# A nanobody against the ribonuclease VapC

The starting design is a 115-residue nanobody (VHH) that sits on a largely helical surface of the ribonuclease VapC from Halobacteriales, using all three CDR loops and part of its framework. Every structure and outcome here is a model's prediction, plausible but not verified by measurement.

Target sequence: MIFLNSSVLADYLRGHEYAGKYAREQKPAALHTSSTVMRELFYGALNHASQSQTIETVAESLSWLEVIPFTFEDAAEAAAIREELYSNGTPIQTPDVLLAGSVRRAGGTVVTRDRDFEHVEDLDVERRPQEH

Starting design: QVQLVESGGGLVQAGGSLRLSCAASGFTYPPVVMYWYRQAPGKEREWVAAINSFEGSTEYADSVKGRFTISRDNAKNTVYLQMNSLKPEDTAVYYCYVLLKDDYWGQGTQVTVSA

Here is the predicted structure of the unmutated complex.
């Protein structure tokens, strides 16, 4: 299962070609994200100065995604990841830990612009855009 | 029912200009991102430009940077492509495109650039 994080999806909503290309080229394979990522994107839309950005416009423009609920079991996995990162001295931001919990529990791959996910053990990470 | 309708294509001499329009209708909500693509005879459809309603950010294929300008009128649900300094290699059918649950393509408008 492929999960897109908030950095890639925000770039998609901004029209960055690498993200749009990724979304188009992976079809018919389903692309996923977590409901916690959707919360970040909805909040970003609500704080935008433009009156044209709403929860509904963002949800419609991302309707090609399969959004996975953040479950009780995902919370347990995310808590384990937080403890592992703390023990290794490599903390990452809480929203990334939550997504990492969902993705690792699913045995999936996270697609992200961020390097932070590389600190998470036993997590497949695909960085985009590729440098150079 | 979602519809994208392109217009403004035609025949123009190299170095000339054209302005394409894409009228969008049937969306419950305005799409955040809209695209222009083109397809020359015997070639695959290729990306040309993108614009978002979020910050009005634009992106362009390298082959058209500095010559083409994408713009959007949210009140009219219309996207434009201003094409300047046209070259024979710009000859193609130009398509408006949106990705929502499904792909939505316009019918296309022919642009022909003569030497």

Numbering is sequential along each chain and follows no antibody scheme. In CDR1, Y29 lies across the target's E56, T57 and E60, while V32 and V33 meet the target's L13. CDR2 reaches the target's L13 to H16 stretch, along with H48 and Q53. CDR3 touches the target's R24, K27, E60, S63 and W64, and the framework's Y37 and W47 rest on the target's R24 and E17. This design is the first running best.

## 1. V32→L + L100→E

Here the binder carries V32→L + L100→E and is predicted to bind far worse than the running best. In CDR1, V32 fits against the target's L13, T57 and S61, and its backbone hydrogen-bonds to S61. The longer leucine reaches the target's V58 but loses L13 and that bond. In CDR3, L100 rests on the target's E60, so glutamate brings two negative charges together. Either replacement could explain the loss, and neither is kept.

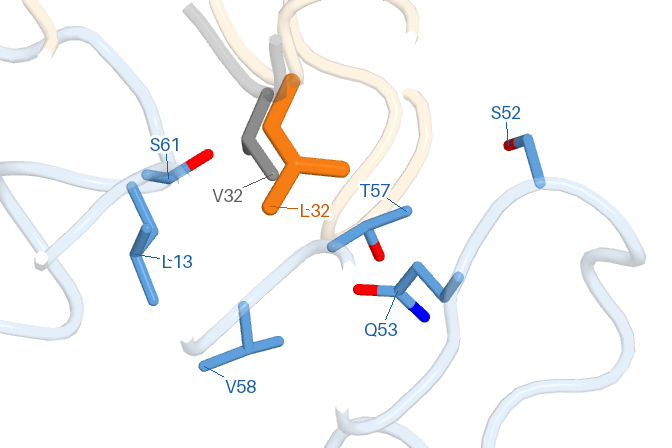
V32→L, with the old side chain in gray, the new one in orange and target residues including L13, T57, V58 and S61 in blue. Each close-up shows one of several predicted models, with close polar atoms joined by dashes; the text goes by what most predictions agree on, which may be fewer bonds.

## 2. S53→A

Modelling S53→A suggests better binding to the target. This CDR2 serine hydrogen-bonds to the target's Q53, whereas alanine has no hydroxyl and finds no lasting partner. The binder's neighbouring F54 trades the target's H48 for T57, and its N52 loses a bond to the target's R14 backbone. The loop may settle more comfortably, but the contacts do not clearly explain the gain. A53 joins the running best.

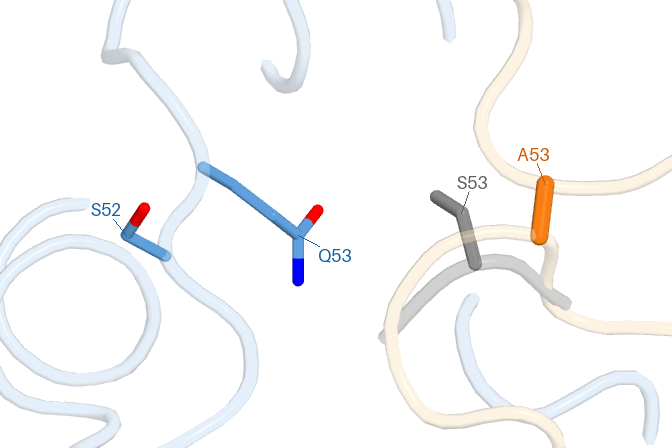
S53→A beside the target's S52 and Q53.

## 3. Y97→D + D103→E

Provided Y97→D + D103→E is present, the binder's hold on the target is expected to tighten. Before the change, these CDR3 residues have different partners: Y97 leans on the target's R24 and D103 forms a salt bridge with its K27. Afterwards, D97 and E103 both form salt bridges with R24, and the binder's Y35 and L99 also close in on it. Arginine's broad, positive end can engage two carboxylates, which plausibly explains the gain, though neither replacement is tested alone. Both are carried forward.

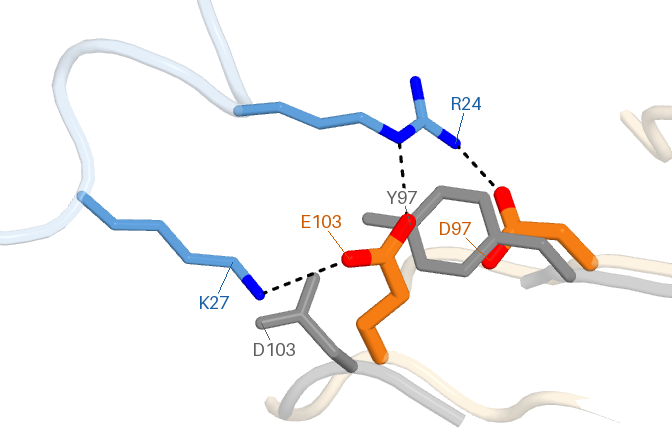
Y97→D + D103→E with the target's R24 and K27.

## 4. G56→S

With G56→S, the modelled binder appears to bind much less tightly. G56 in CDR2 has no persistent contact with the target, yet the serine candidate cannot be placed reliably. Glycine may allow a backbone turn that a side chain would strain. G56 stays.

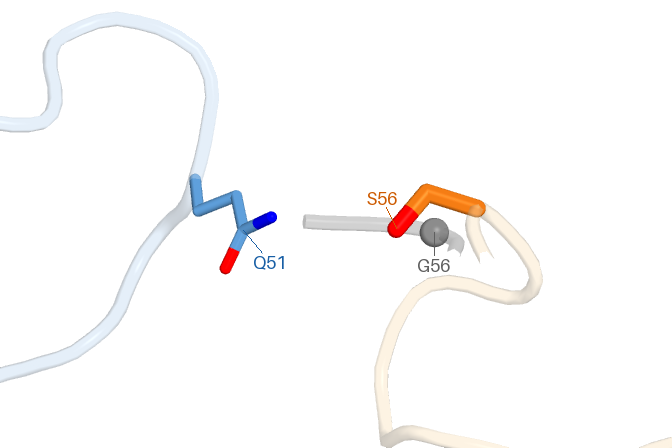
G56→S near the target's Q51.

## 5. G56→D

This candidate carries G56→D and falls far short of the running best in predicted binding. Aspartate finds no stable partner, but contacts change as far away as CDR3, where L100 leaves the target's E60 and K101 loses its backbone bond to the target's S63. Since a neutral and an acidic side chain both fare badly, loop shape is a likelier cause than charge. The replacement is dropped.

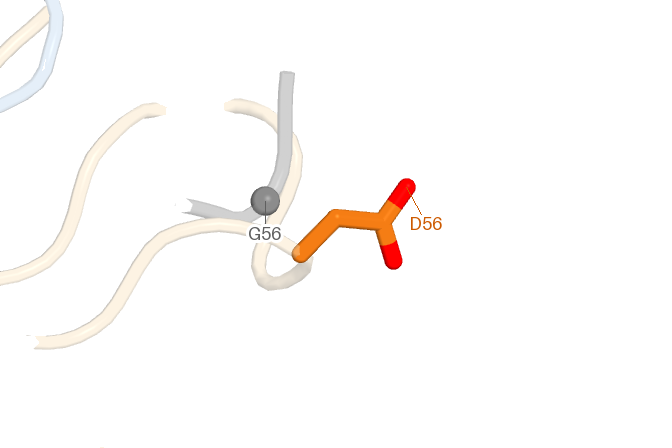
G56→D, with no target residue close enough to be drawn.

## 6. Y29→D

Evaluating Y29→D in the model suggests far poorer binding. The CDR1 tyrosine spreads over E56, T57 and E60 on a target helix. Aspartate removes that broad surface and would put a negative charge near two glutamates, which may be why no dependable binding position emerges. Y29 stays.

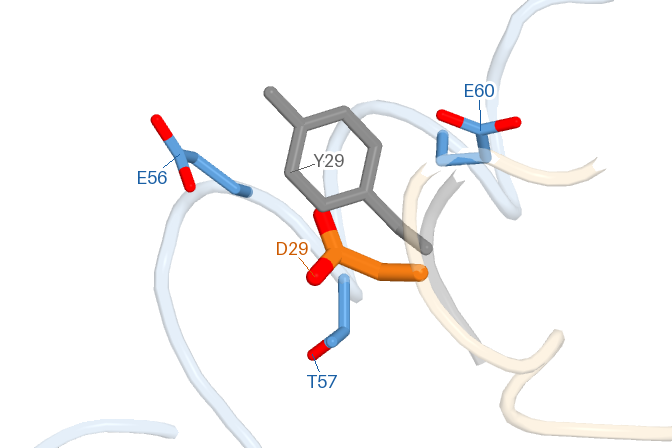
Y29→D with the target's E56, T57 and E60.

## 7. E55→G

Once E55→G is present, the binder's hold is predicted to loosen sharply. E55 in CDR2 forms a salt bridge with the target's R14 and lies against its H48. Glycine offers neither the charge nor the surface, and the candidate's placement becomes uncertain. Extra flexibility from two consecutive glycines may add to the cost. E55 is retained.

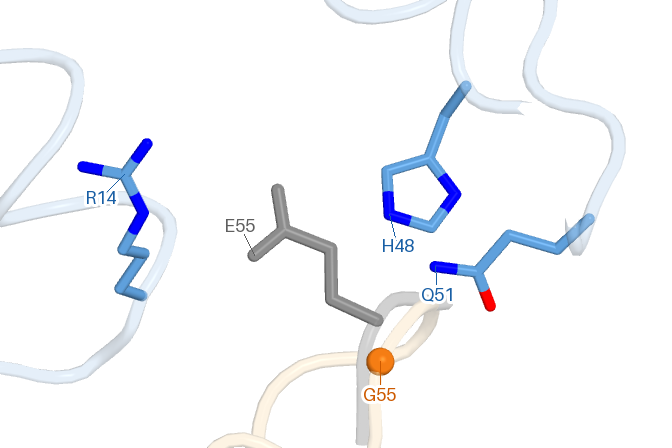
E55→G, laid onto the earlier design's pose, with the target's R14, H48 and Q51.

## 8. L100→R

With L100→R, the binder appears in the model to bind far more weakly. Arginine could in principle pair with the target's E60, where the leucine rests, but it only grazes the target's P28 and W64. Next door, the binder's K101 loses its hold on the target's S63. A compact, uncharged side chain seems to seat this part of CDR3 better, and L100 stays.

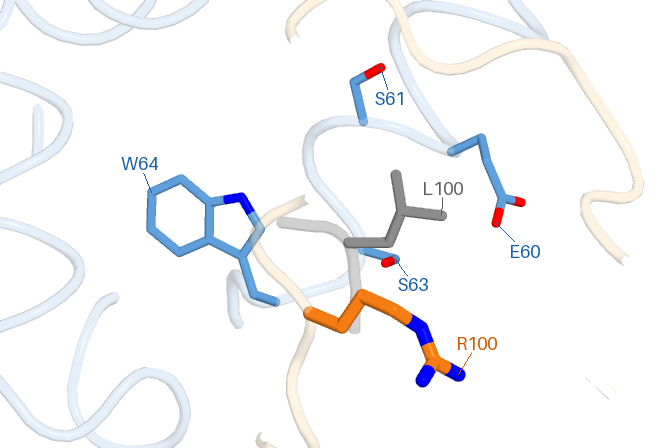
L100→R among the target's E60, S61, S63 and W64.

## 9. Y29→S + V32→P

Carrying Y29→S + V32→P, the binder is predicted to underperform the running best by a wide margin. Serine hydrogen-bonds to the target's E60 but gives up the tyrosine's broad contact. Proline touches the target's Y12, L13 and S61, but the backbone bond to S61 is gone, perhaps because proline has no amide hydrogen to donate. The whole binder shifts on the target. The two effects cannot be separated, and both replacements are dropped.

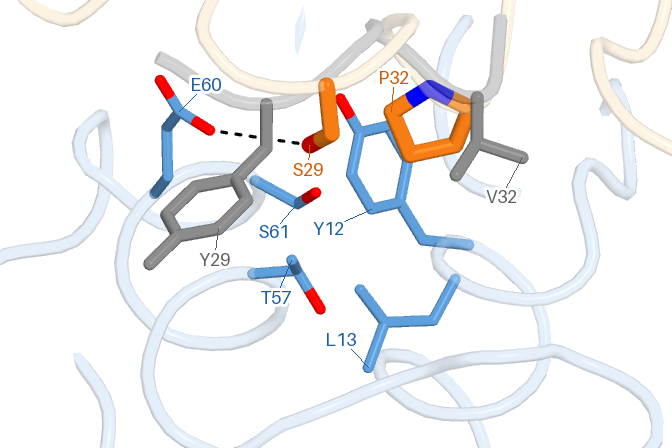
Y29→S + V32→P, with the old binder laid onto the new pose, beside the target's Y12, L13, T57, E60 and S61.

## 10. K101→S

Modelling K101→S points to much poorer binding. K101 in CDR3 lies against the target's S63 and hydrogen-bonds to it through its own backbone. Serine could in principle keep that bond, yet the model finds no convincing arrangement for the complex, so the lysine side chain probably matters too. K101 stays.

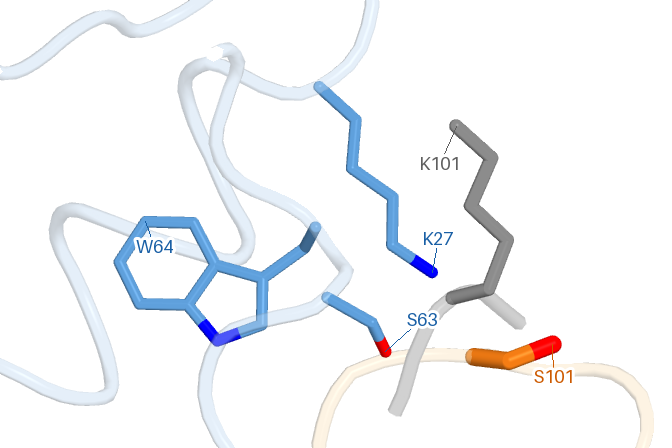
K101→S, laid onto the earlier design's pose, with the target's K27, S63 and W64.

## 11. K101→T

When K101→T is present, the binder's hold is expected to weaken greatly. Threonine has one more methyl group than serine, but this candidate also lacks a reliable placement. Neither short hydroxyl side chain stands in for lysine beside the target's S63, and whether length or charge matters more remains open. The running best is unchanged.

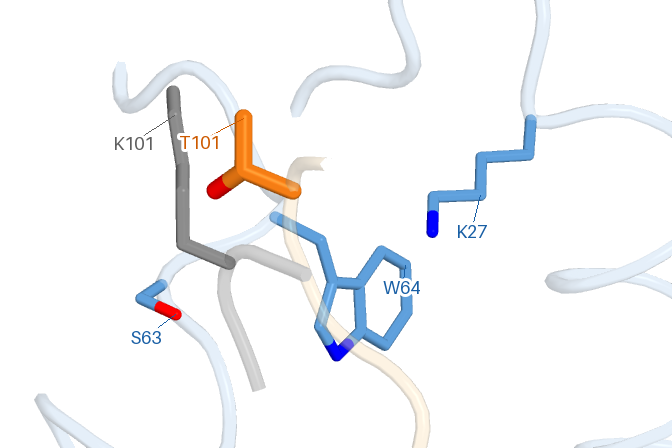
K101→T with the target's K27, S63 and W64.

## 12. Y29→H

With Y29→H, predicted binding is far weaker. Histidine keeps a ring on the target's E56 and T57, and hydrogen-bonds to its E60 through both side chain and backbone. However, the binder's L100 comes off E60, and its K101 loses the bond to the target's S63. Together with the aspartate result, this suggests that tyrosine's larger ring suits this helix better than a smaller polar group. Y29 is retained.

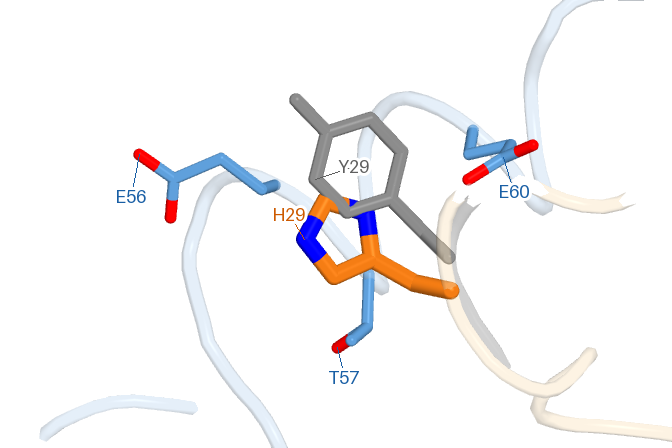
Y29→H against the target's E56, T57 and E60.

## 13. Y35→H

Here the binder carries Y35→H and is predicted to outperform the running best. Y35 in CDR1 presses on the target's R24, while the smaller histidine only brushes R24 and G15. The binder's L99 gains contact with the target's A23, and its V33 moves from the target's L13 to Y12. Less crowding around R24 may help, although the binder's R45 now brings another positive charge near it, so the contacts give a mixed picture. H35 is carried forward.

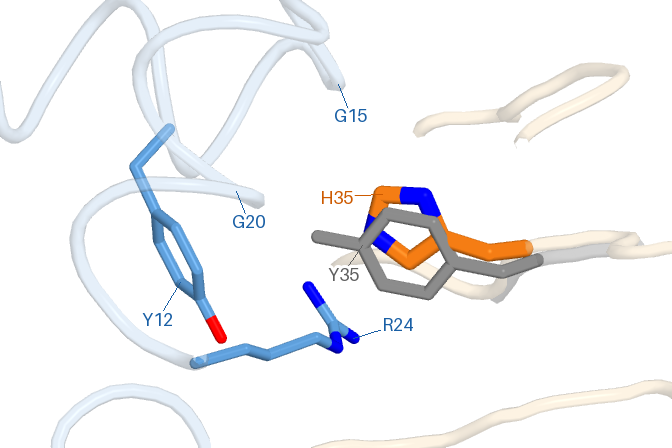
Y35→H with the target's Y12, G15, G20 and R24.

## 14. F54→H

The prediction for F54→H suggests far poorer binding. F54 in CDR2 nestles against the target's Q51, S52, Q53 and T57, and the smaller, more polar histidine keeps only Q53. In CDR3, L100 also loses its contact with the target's E60 and its backbone bond to the target's W64. A large nonpolar ring seems to fit this loop better, and F54 stays.

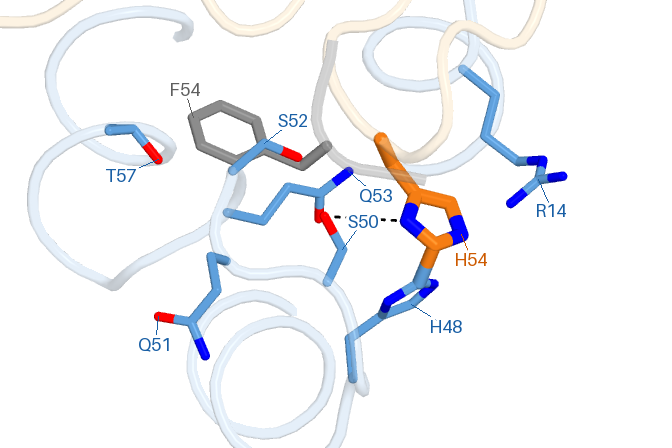
F54→H with target residues including H48, Q51, S52, Q53 and T57.

## 15. E59→T

Provided E59→T is present, the binder's hold is expected to stay about the same. E59 in CDR2 lies along the target's G15 and H16. Threonine gives up H16 but still touches G15 and hydrogen-bonds to its backbone. The trade appears even, which suggests that a negative charge is not essential here. The running best keeps E59.

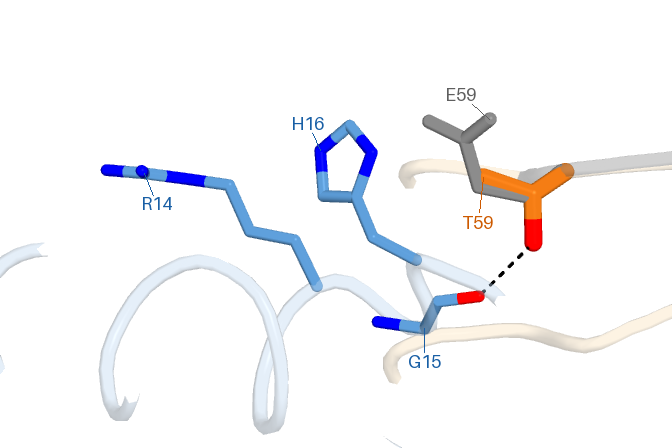
E59→T beside the target's R14, G15 and H16.

## 16. L99→N

With L99→N, the modelled binder appears to bind far less tightly. L99 in CDR3 sits in a largely nonpolar patch formed by the target's Y12, A23, R24 and W64. Asparagine is similar in size but polar, and it leaves the binder without a well-defined position. The patch probably needs a hydrophobic partner, and L99 stays.

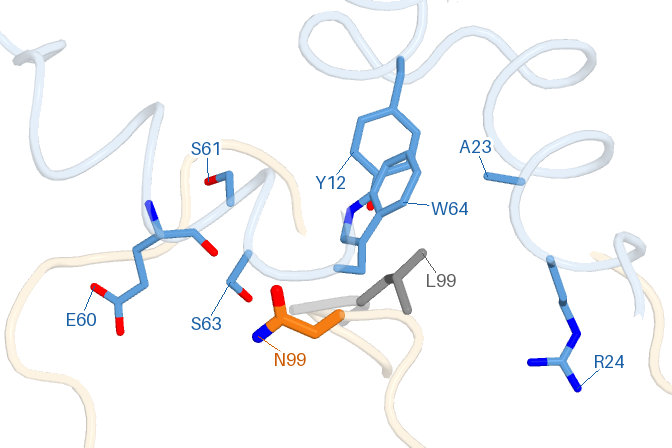
L99→N with target residues including Y12, A23, R24 and W64.

## 17. L99→F

This candidate carries L99→F and trails the running best in predicted binding. Phenylalanine touches the same patch and adds a backbone hydrogen bond to the target's Y12, but the binder's L100 loses its backbone bond to the target's W64. The loss is milder than with asparagine, which suggests suitable chemistry but too much bulk. L99 is retained.

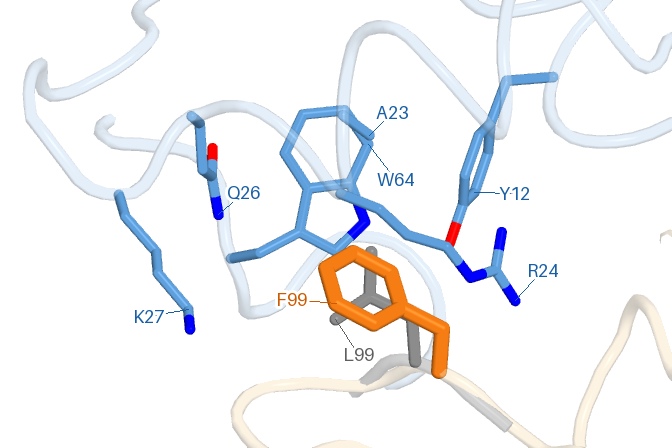
L99→F with the target's Y12, A23, R24, Q26, K27 and W64.

## 18. V33→L

Modelling V33→L suggests poorer binding to the target. V33 in CDR1 touches the target's Y12, and leucine extends to its L13 as well. The binder's neighbouring V32, however, loses both L13 and its backbone bond to the target's S61. The longer side chain seems to displace its neighbour, and it is not kept.

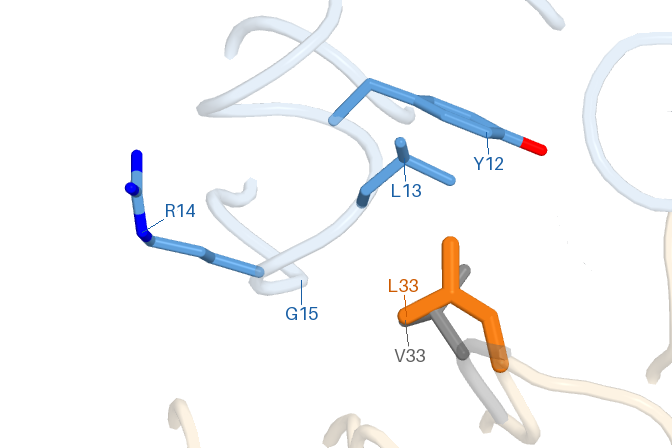
V33→L with the target's Y12, L13, R14 and G15.

## What this target wants from a binder

The best design overall is candidate 13, which carries Y35→H + S53→A + Y97→D + D103→E and is predicted to bind far better than the starting design.

Final design: QVQLVESGGGLVQAGGSLRLSCAASGFTYPPVVMHWYRQAPGKEREWVAAINAFEGSTEYADSVKGRFTISRDNAKNTVYLQMNSLKPEDTAVYYCDVLLKDEYWGQGTQVTVSA

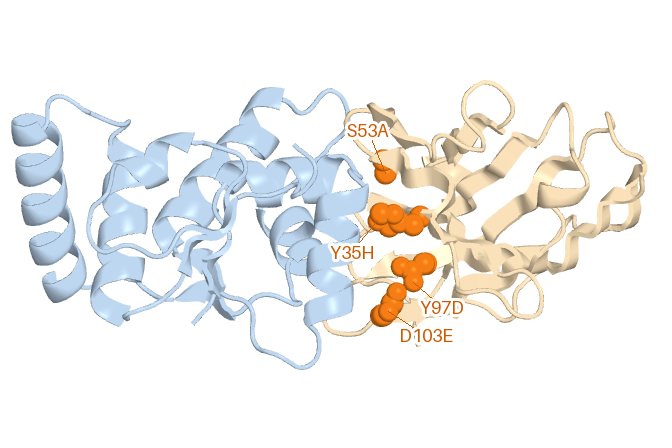
The whole final complex, with the target in pale blue, the binder in pale orange and the side chains that differ from the start as orange spheres.

In CDR3, the predictions favor the acidic pair D97 and E103 around the target's R24, and a medium-sized hydrophobic residue at 99 against the target's Y12 and W64. They also favor keeping L100 and K101, whose backbones bond to the target's W64 and S63.

In CDR1, they favor tyrosine's broad ring at 29, compact valines at 32 and 33, and histidine over tyrosine at 35, although position 32 is only varied alongside other replacements. In CDR2, they favor alanine at 53, phenylalanine at 54, glutamate at 55 to pair with the target's R14, and glycine at 56. Position 59 accepts glutamate or threonine.

The predictions argue against charge at binder position 100, smaller polar residues at 29, 54 or 101, polarity at 99, and extra bulk at 33, 56 or 99. Several candidates gain a local contact yet bind worse in the model while losing a backbone bond to the target's S61, S63 or W64, so those bonds appear worth protecting.